# A nanobody against a DUF2188 domain

The surface this nanobody covers on its target, a DUF2188 domain-containing protein from Verrucomicrobiota, has three parts: a loop offering hydrophobic side chains and exposed backbone, one face of a helix with charged and aromatic residues, and a basic loop leading into a strand.

Target: MTTLIEIRPHRGGWQCYEGKGVAPYFIEADAKGSAIDYATNRMKGRTGEIRVYDAAGAIERTIAFDGCR

Starting binder: QVQLVETGGGLVQAGGSLRLSCAASGRTIRNYDMAWFRQAPGTEREFVALINVGGKTWYADSVKGRFVISRDNDKNMAYLQMNSLKSEDTAIYYCGARPNYTDDDEDPDDDDDYWGQGTQVTVSS

Here is the predicted structure of the unmutated complex.
């Protein structure tokens, strides 16, 4: 199973997307860092990637996971 | 297959405290991230707090330092302690559950999120 979590800027904050459902949204200082921290913790022991997007909708960073963590 | 029931909502004066409870049934919550969201009339549902399967927590900036999320896997419960309440905290509060299985876990039967019915919190000035 391959998991994808997308982290996108949204209305001055940072929104996590993981298919449908319950997705946290962070605003103010270090919102991007909080979103990445949340997503990294969800990827522990799983295979997949986190994609972080910039304001123009381009991928700024990709973090890959191989299920070992 | 997971049912969530929120309790503990009510009317409270500004500066007061409430403790919300979320009782889960159908499955153990030990493989679920548990979260609270809220929605006031005319607004979108807003993230409040999340506690992952390992007990690590994340909060919306608007509630940080005032609200504390917790879980009790043995009782199949999640909680939201709300302190120093403000009028802008007035909303329907929803408990949510999101599967968090690893590659080593049994293949989950479904990967849906679950929501409770909500409980009203009203903060008067």

All structures and binding effects here are computed, not measured. Numbering runs sequentially along each chain, without an antibody scheme.

At the start, the binder's framework residues Phe37 and Trp115 rest on target Val22, and its Phe47 on target Pro24. CDR1 and CDR2 meet the helix, while CDR3 reaches both loops. Each variant is compared with the baseline, the best design so far.

1. The first variant changes CDR3 arginine 98 to lysine, threonine 102 to leucine and aspartate 103 to asparagine. The arginine forms a salt bridge with target Glu18 but lies near target Arg42; the other two contact the target between Gly45 and Thr47. These mutations are expected to raise affinity, and they become the baseline. Lys98 hydrogen-bonds to the target backbone at Glu18 and Val22, while several contacts with the basic loop disappear. Less repulsion from target Arg42 may compensate, but no mutation can be credited alone.

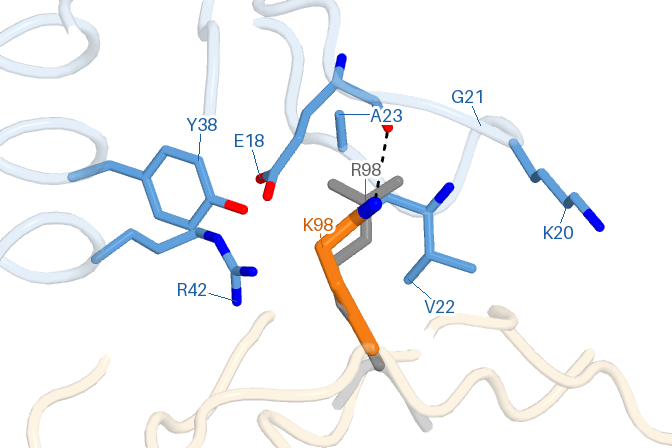
Arginine 98 to lysine beside target Glu18, Val22 and Arg42, with the old side chain gray, the new one orange and the target blue. In every panel, a dashed line is a polar contact in that particular model; some don't hold up in repeat predictions, and the text doesn't count them.

2. Next come tryptophan 58 to asparagine, proline 99 to tryptophan and asparagine 100 to aspartate. Trp58, in CDR2, lies against target Phe26, Tyr38 and Asn41 and hydrogen-bonds to Asp37; the proline backbone bonds to target Arg42, and Asn100 to target Arg46. The mutations render the binder far less potent in predicted binding. No reliable pose emerges, plausibly in part because asparagine cannot cover the surface an indole does.

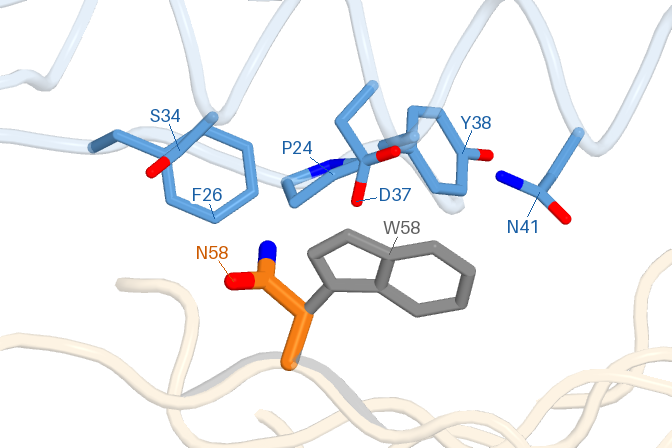
Tryptophan 58 to asparagine, overlaid on the baseline pose near target Phe26, Asp37 and Tyr38.

3. This variant takes asparagine 52 to valine, and aspartates 112 and 113 to glutamine. Asn52, in CDR2, grazes target Asn41; in CDR3, Asp112 pairs with target Lys20, and Asp113 bonds to the backbone of target Gly21 and Val22. The predicted hold on the target is much looser. The binder cannot be placed with confidence; losing a carboxylate suited to backbone hydrogen bonding may contribute.

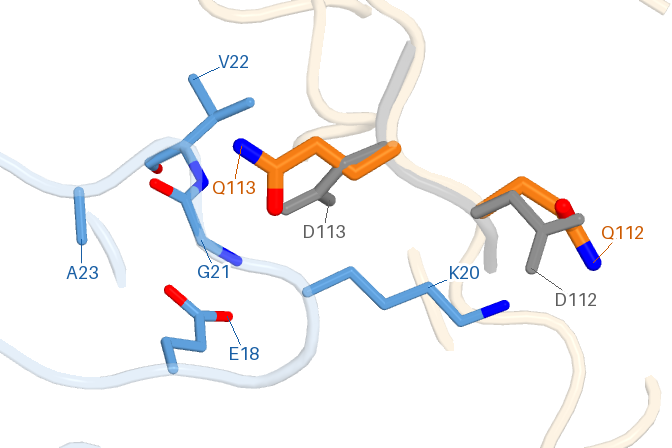
Aspartates 112 and 113 to glutamine, overlaid on the baseline pose near target Lys20, Gly21 and Val22.

4. Here CDR3 has asparagine 100 to leucine, aspartate 112 to tyrosine and tyrosine 114 to tryptophan. The old residues respectively bond to target Arg46, pair with Lys20 and brush Val22. The modelled affinity trails the baseline's by a wide margin. With no dependable pose, I can only suspect that the loop accommodates so much hydrophobic bulk poorly.

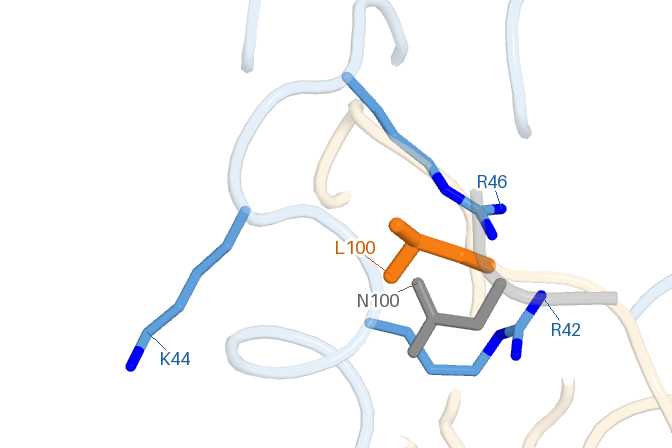
Asparagine 100 to leucine, overlaid on the baseline pose near target Arg42, Lys44 and Arg46.

5. Asparagine 52 to tyrosine and tyrosine 114 to phenylalanine alter residues that only skim target Asn41 and Val22. With these mutations, the binder is predicted to bind much less strongly. Its placement becomes uncertain, and such light contacts do not explain the loss.

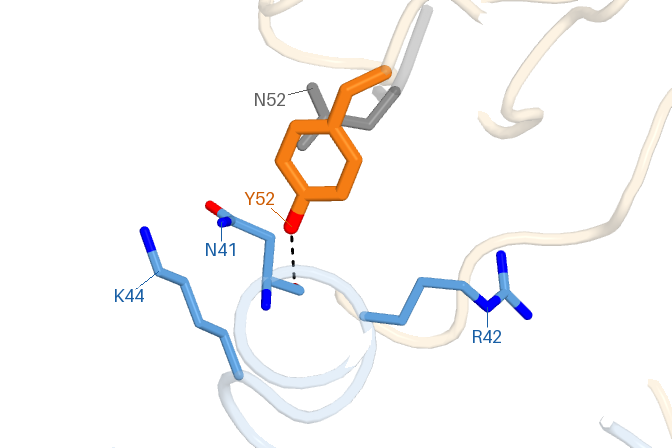
Asparagine 52 to tyrosine beside target Asn41, Arg42 and Lys44.

6. Tyrosine 32 to phenylalanine, at a CDR1 position with no lasting target contact, accompanies leucine 102 to threonine, where the leucine just reaches target Lys44. The pair is expected to raise affinity and is carried forward. Thr102 settles on target Gly45, and two backbone hydrogen bonds return: binder Tyr101 to target Arg46, and binder Asn103 to target Gly45. The smaller residue probably lets CDR3 reseat, though Phe32 may also contribute.

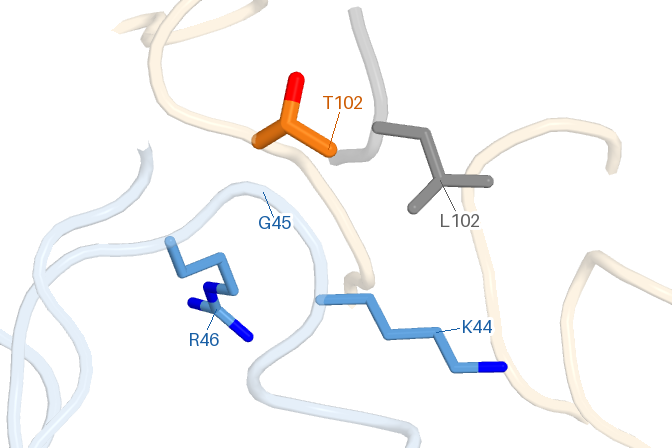
Leucine 102 to threonine near target Lys44, Gly45 and Arg46, with the old binder overlaid on the new pose.

7. This variant combines asparagine 52 to serine, tyrosine 101 to tryptophan and threonine 102 to tryptophan. Asn52 grazes target Asn41, Tyr101 touches target Met1 and bonds to Arg46, and Thr102 sits on target Gly45. In the prediction, these render the binder far less potent at binding. No convincing pose is found; adjacent indoles may be too large where the two backbones approach.

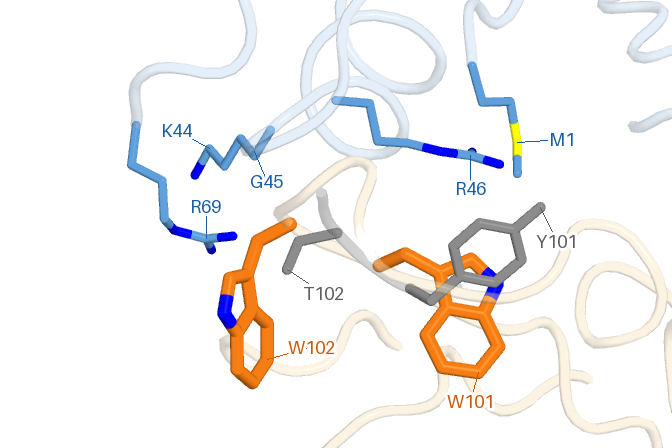
Tyrosine 101 and threonine 102 to tryptophan beside target Met1, Gly45 and Arg46.

8. The mutations are glycine 96 to isoleucine, proline 99 to aspartate and asparagine 100 to aspartate. Gly96 brushes target Val22, while the proline backbone bonds to target Arg42, which Asn100 now skims. The computed hold is much looser. Ile96 meets target Val22 and Asp100 gains a salt bridge to target Arg46, but Asp99 disengages, and binder Lys98 loses its contacts with target Glu18 and its packing against Val22. The new contacts seem to come at the expense of the loop's fit.

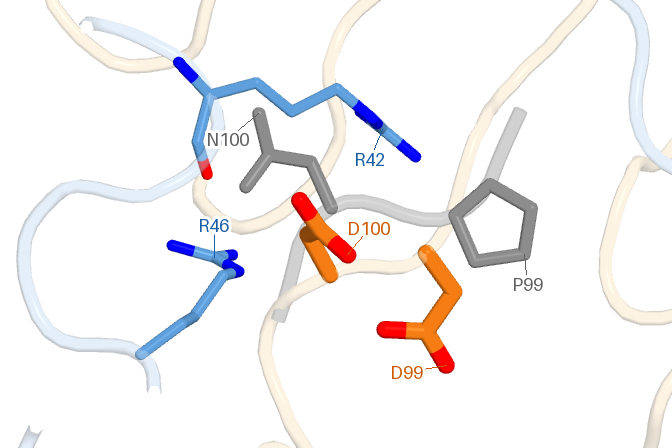
Proline 99 and asparagine 100 to aspartate beside target Arg42 and Arg46.

9. Now take threonine 102 to serine, aspartate 112 to glycine and tyrosine 114 to glycine. The old residues respectively rest on target Gly45, pair with Lys20 and graze Val22. The predicted affinity exceeds the baseline's, and all three are kept. Ser102 stays on target Gly45, while the salt bridge to target Lys20 goes, so that bridge looks dispensable. The contacts do not explain the gain; perhaps the glycines ease strain around binder Asp113.

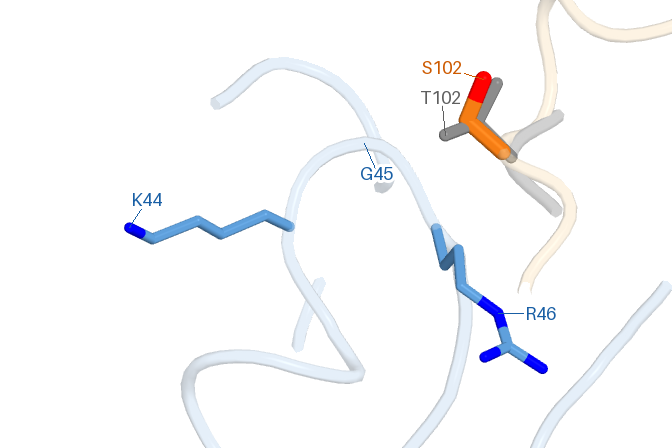
Threonine 102 to serine beside target Lys44, Gly45 and Arg46.

10. Glycine 96 to histidine comes with proline 99 to glycine and aspartate 113 to glutamate. Gly96 lightly touches target Val22, Pro99 bonds to target Arg42, and Asp113 bonds to the target's Val22 backbone. So mutated, the binder is expected to bind far less strongly. There is no trustworthy pose. Glycine may slacken the loop, and glutamate keeps the charge but may overreach.

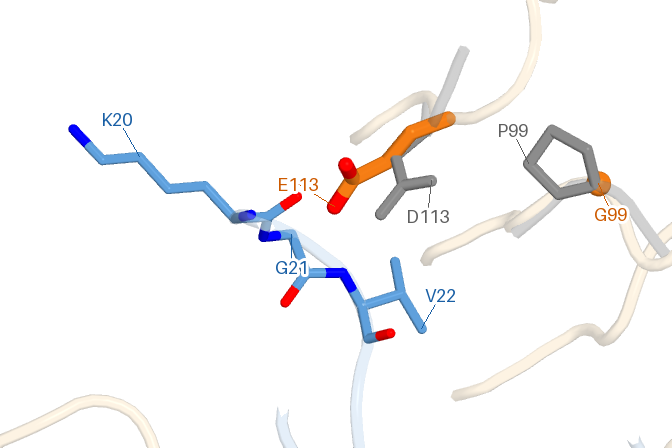
Proline 99 to glycine and aspartate 113 to glutamate, overlaid on the baseline pose near target Lys20, Gly21 and Val22.

11. Phenylalanine 32 to tyrosine, serine 102 to threonine and asparagine 103 to aspartate restore three starting residues. Phe32 has no stable contact, Ser102 lies on target Gly45, and Asn103 engages target Gly45, Arg46 and Thr47. The mutations are expected to lower affinity. The contacts persist, and Asp103 even adds a bond to the backbone of target Thr47, so they leave the decline unexplained.

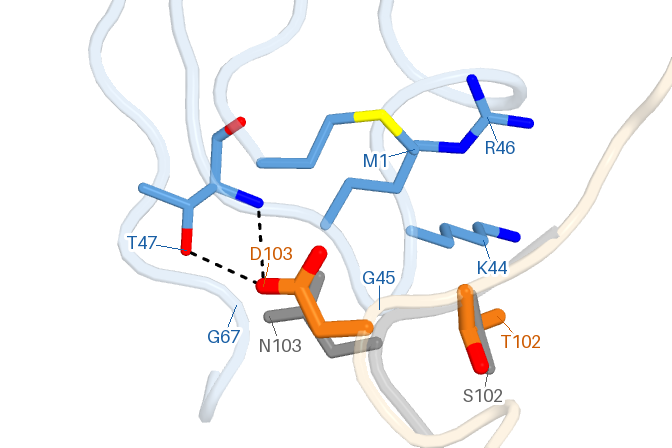
Serine 102 to threonine and asparagine 103 to aspartate beside target Gly45, Arg46 and Thr47.

12. In CDR2, tryptophan 58 to glutamate is paired with tyrosine 59 to histidine. Trp58 spans target Phe26, Asp37, Tyr38 and Asn41, whereas Tyr59 only brushes target Phe26. The pair renders the binder far less potent in modelled binding. The pose is unresolved, but trading a broad ring for a carboxylate near target Asp37 would likely cost packing and add repulsion.

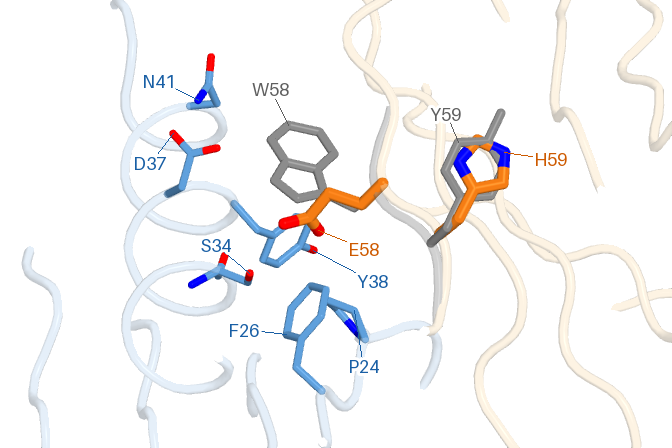
Tryptophan 58 to glutamate and tyrosine 59 to histidine, overlaid on the baseline pose near target Phe26, Asp37 and Tyr38.

13. The mutations are leucine 50 to isoleucine, in CDR2 against target Tyr38, and aspartate 113 to alanine, where the aspartate bonds to target Val22. The predicted hold is much looser. Ile50 still meets target Tyr38, but Ala113 only grazes target Gly21, and binder Lys98 also loses its bond to target Val22. Losing both bonds to that backbone is the likelier cause, although the isoleucine is not tested separately.

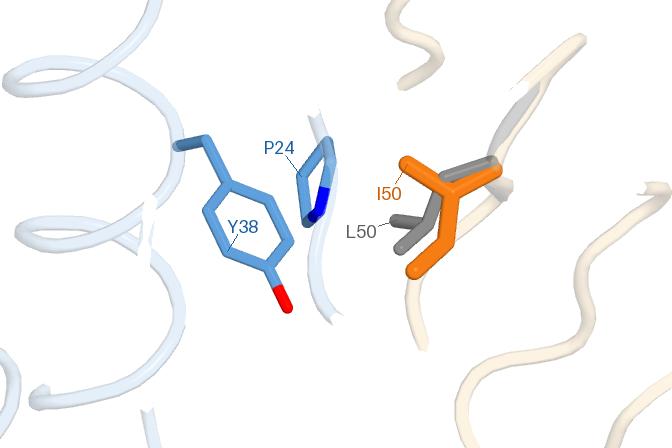
Leucine 50 to isoleucine beside target Pro24 and Tyr38.

14. This variant has tyrosine 59 to aspartate and serine 102 to glycine. The tyrosine skims target Phe26, and the serine rests on target Gly45. The computed affinity falls far short of the baseline's. Both new residues make only glancing contact, and binder Lys98, Tyr101 and Asn103 each lose a hydrogen bond. Glycine may be too flexible to hold this part of CDR3 in register.

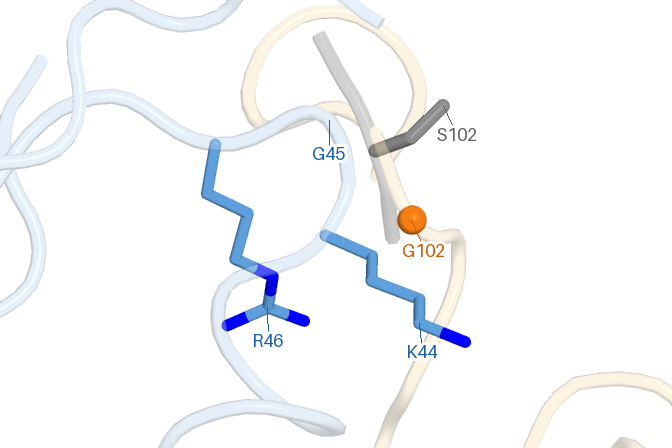
Serine 102 to glycine beside target Lys44, Gly45 and Arg46.

15. Asparagine 100 to glycine, tyrosine 101 to threonine and serine 102 to aspartate alter a stretch that bonds to target Arg46 and covers Gly45. With these mutations, the binder is predicted to bind much less strongly. No clear pose results, which suggests that an acid near this basic loop cannot make up for disturbing the local shape.

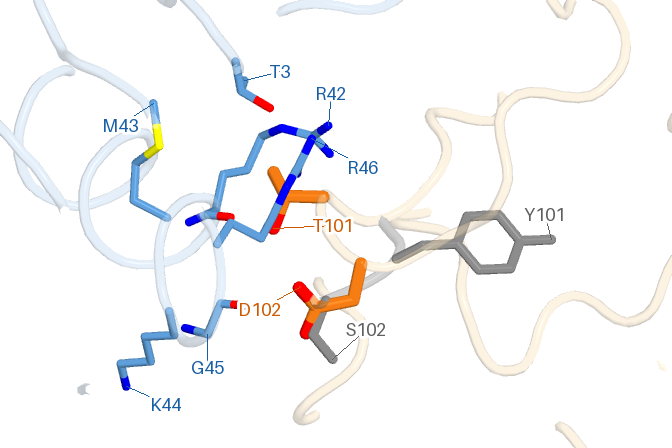
Tyrosine 101 to threonine and serine 102 to aspartate, overlaid on the baseline pose near target Lys44, Gly45 and Arg46.

16. Aspartate 33 to glutamine joins proline 99 to aspartate and aspartate 113 to phenylalanine. Asp33, in CDR1, forms a salt bridge with target Arg42, Pro99 bonds to the same arginine, and Asp113 holds target Val22. The mutations are expected to lower affinity sharply. The binder has no well-defined placement, probably because anchors on both the helix and the hydrophobic loop are disturbed.

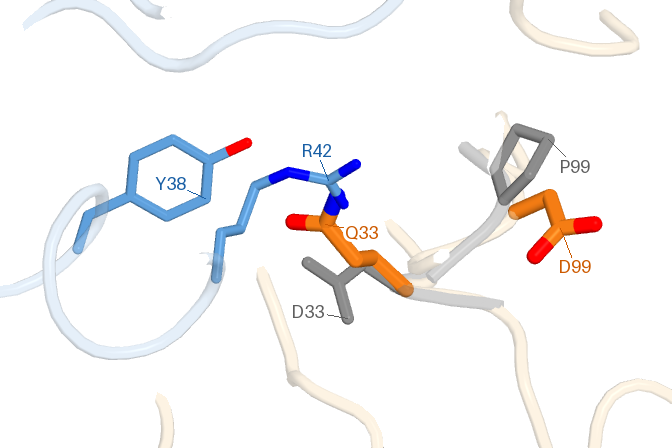
Aspartate 33 to glutamine and proline 99 to aspartate, overlaid on the baseline pose near target Tyr38 and Arg42.

The best design is variant 9: QVQLVETGGGLVQAGGSLRLSCAASGRTIRNFDMAWFRQAPGTEREFVALINVGGKTWYADSVKGRFVISRDNDKNMAYLQMNSLKSEDTAIYYCGAKPNYSNDDEDPDDDGDGWGQGTQVTVSS

It differs from the start by Phe32, Lys98, Ser102, Asn103, Gly112 and Gly114. Its interface is modelled with confidence, and its predicted binding is far better than the starting binder's.

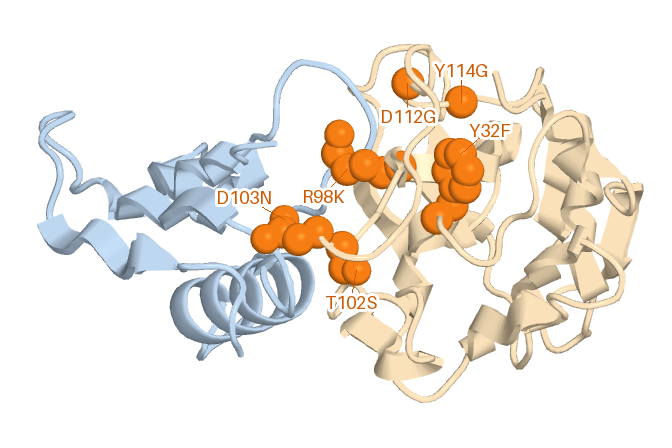
The final complex, with the target pale blue, the binder pale orange and the side chains that differ from the start as orange spheres.

Against the target's helix, the predictions favor a broad aromatic at binder position 58 and a hydrophobic Leu50 on target Tyr38, flanked by complementary charges: binder Asp33 for target Arg42, and binder Lys56 for target Asp37. Around target Val22 and Pro24, the favored design keeps its framework aromatics, with binder Lys98 and the short carboxylate of Asp113 bonding to the target backbone. Glycines can flank that aspartate, and a salt bridge to target Lys20 appears optional.

From target Arg42 to Thr47, the predictions favor a close backbone fit, with binder Pro99, Asn100 and Tyr101 retained, a small hydroxyl residue at 102 and asparagine at 103. They argue against added bulk in CDR3, glycine at 102, and replacing binder Asn52, Trp58, Pro99 or Asp113. Since every variant carries several mutations, each of these preferences remains an inference.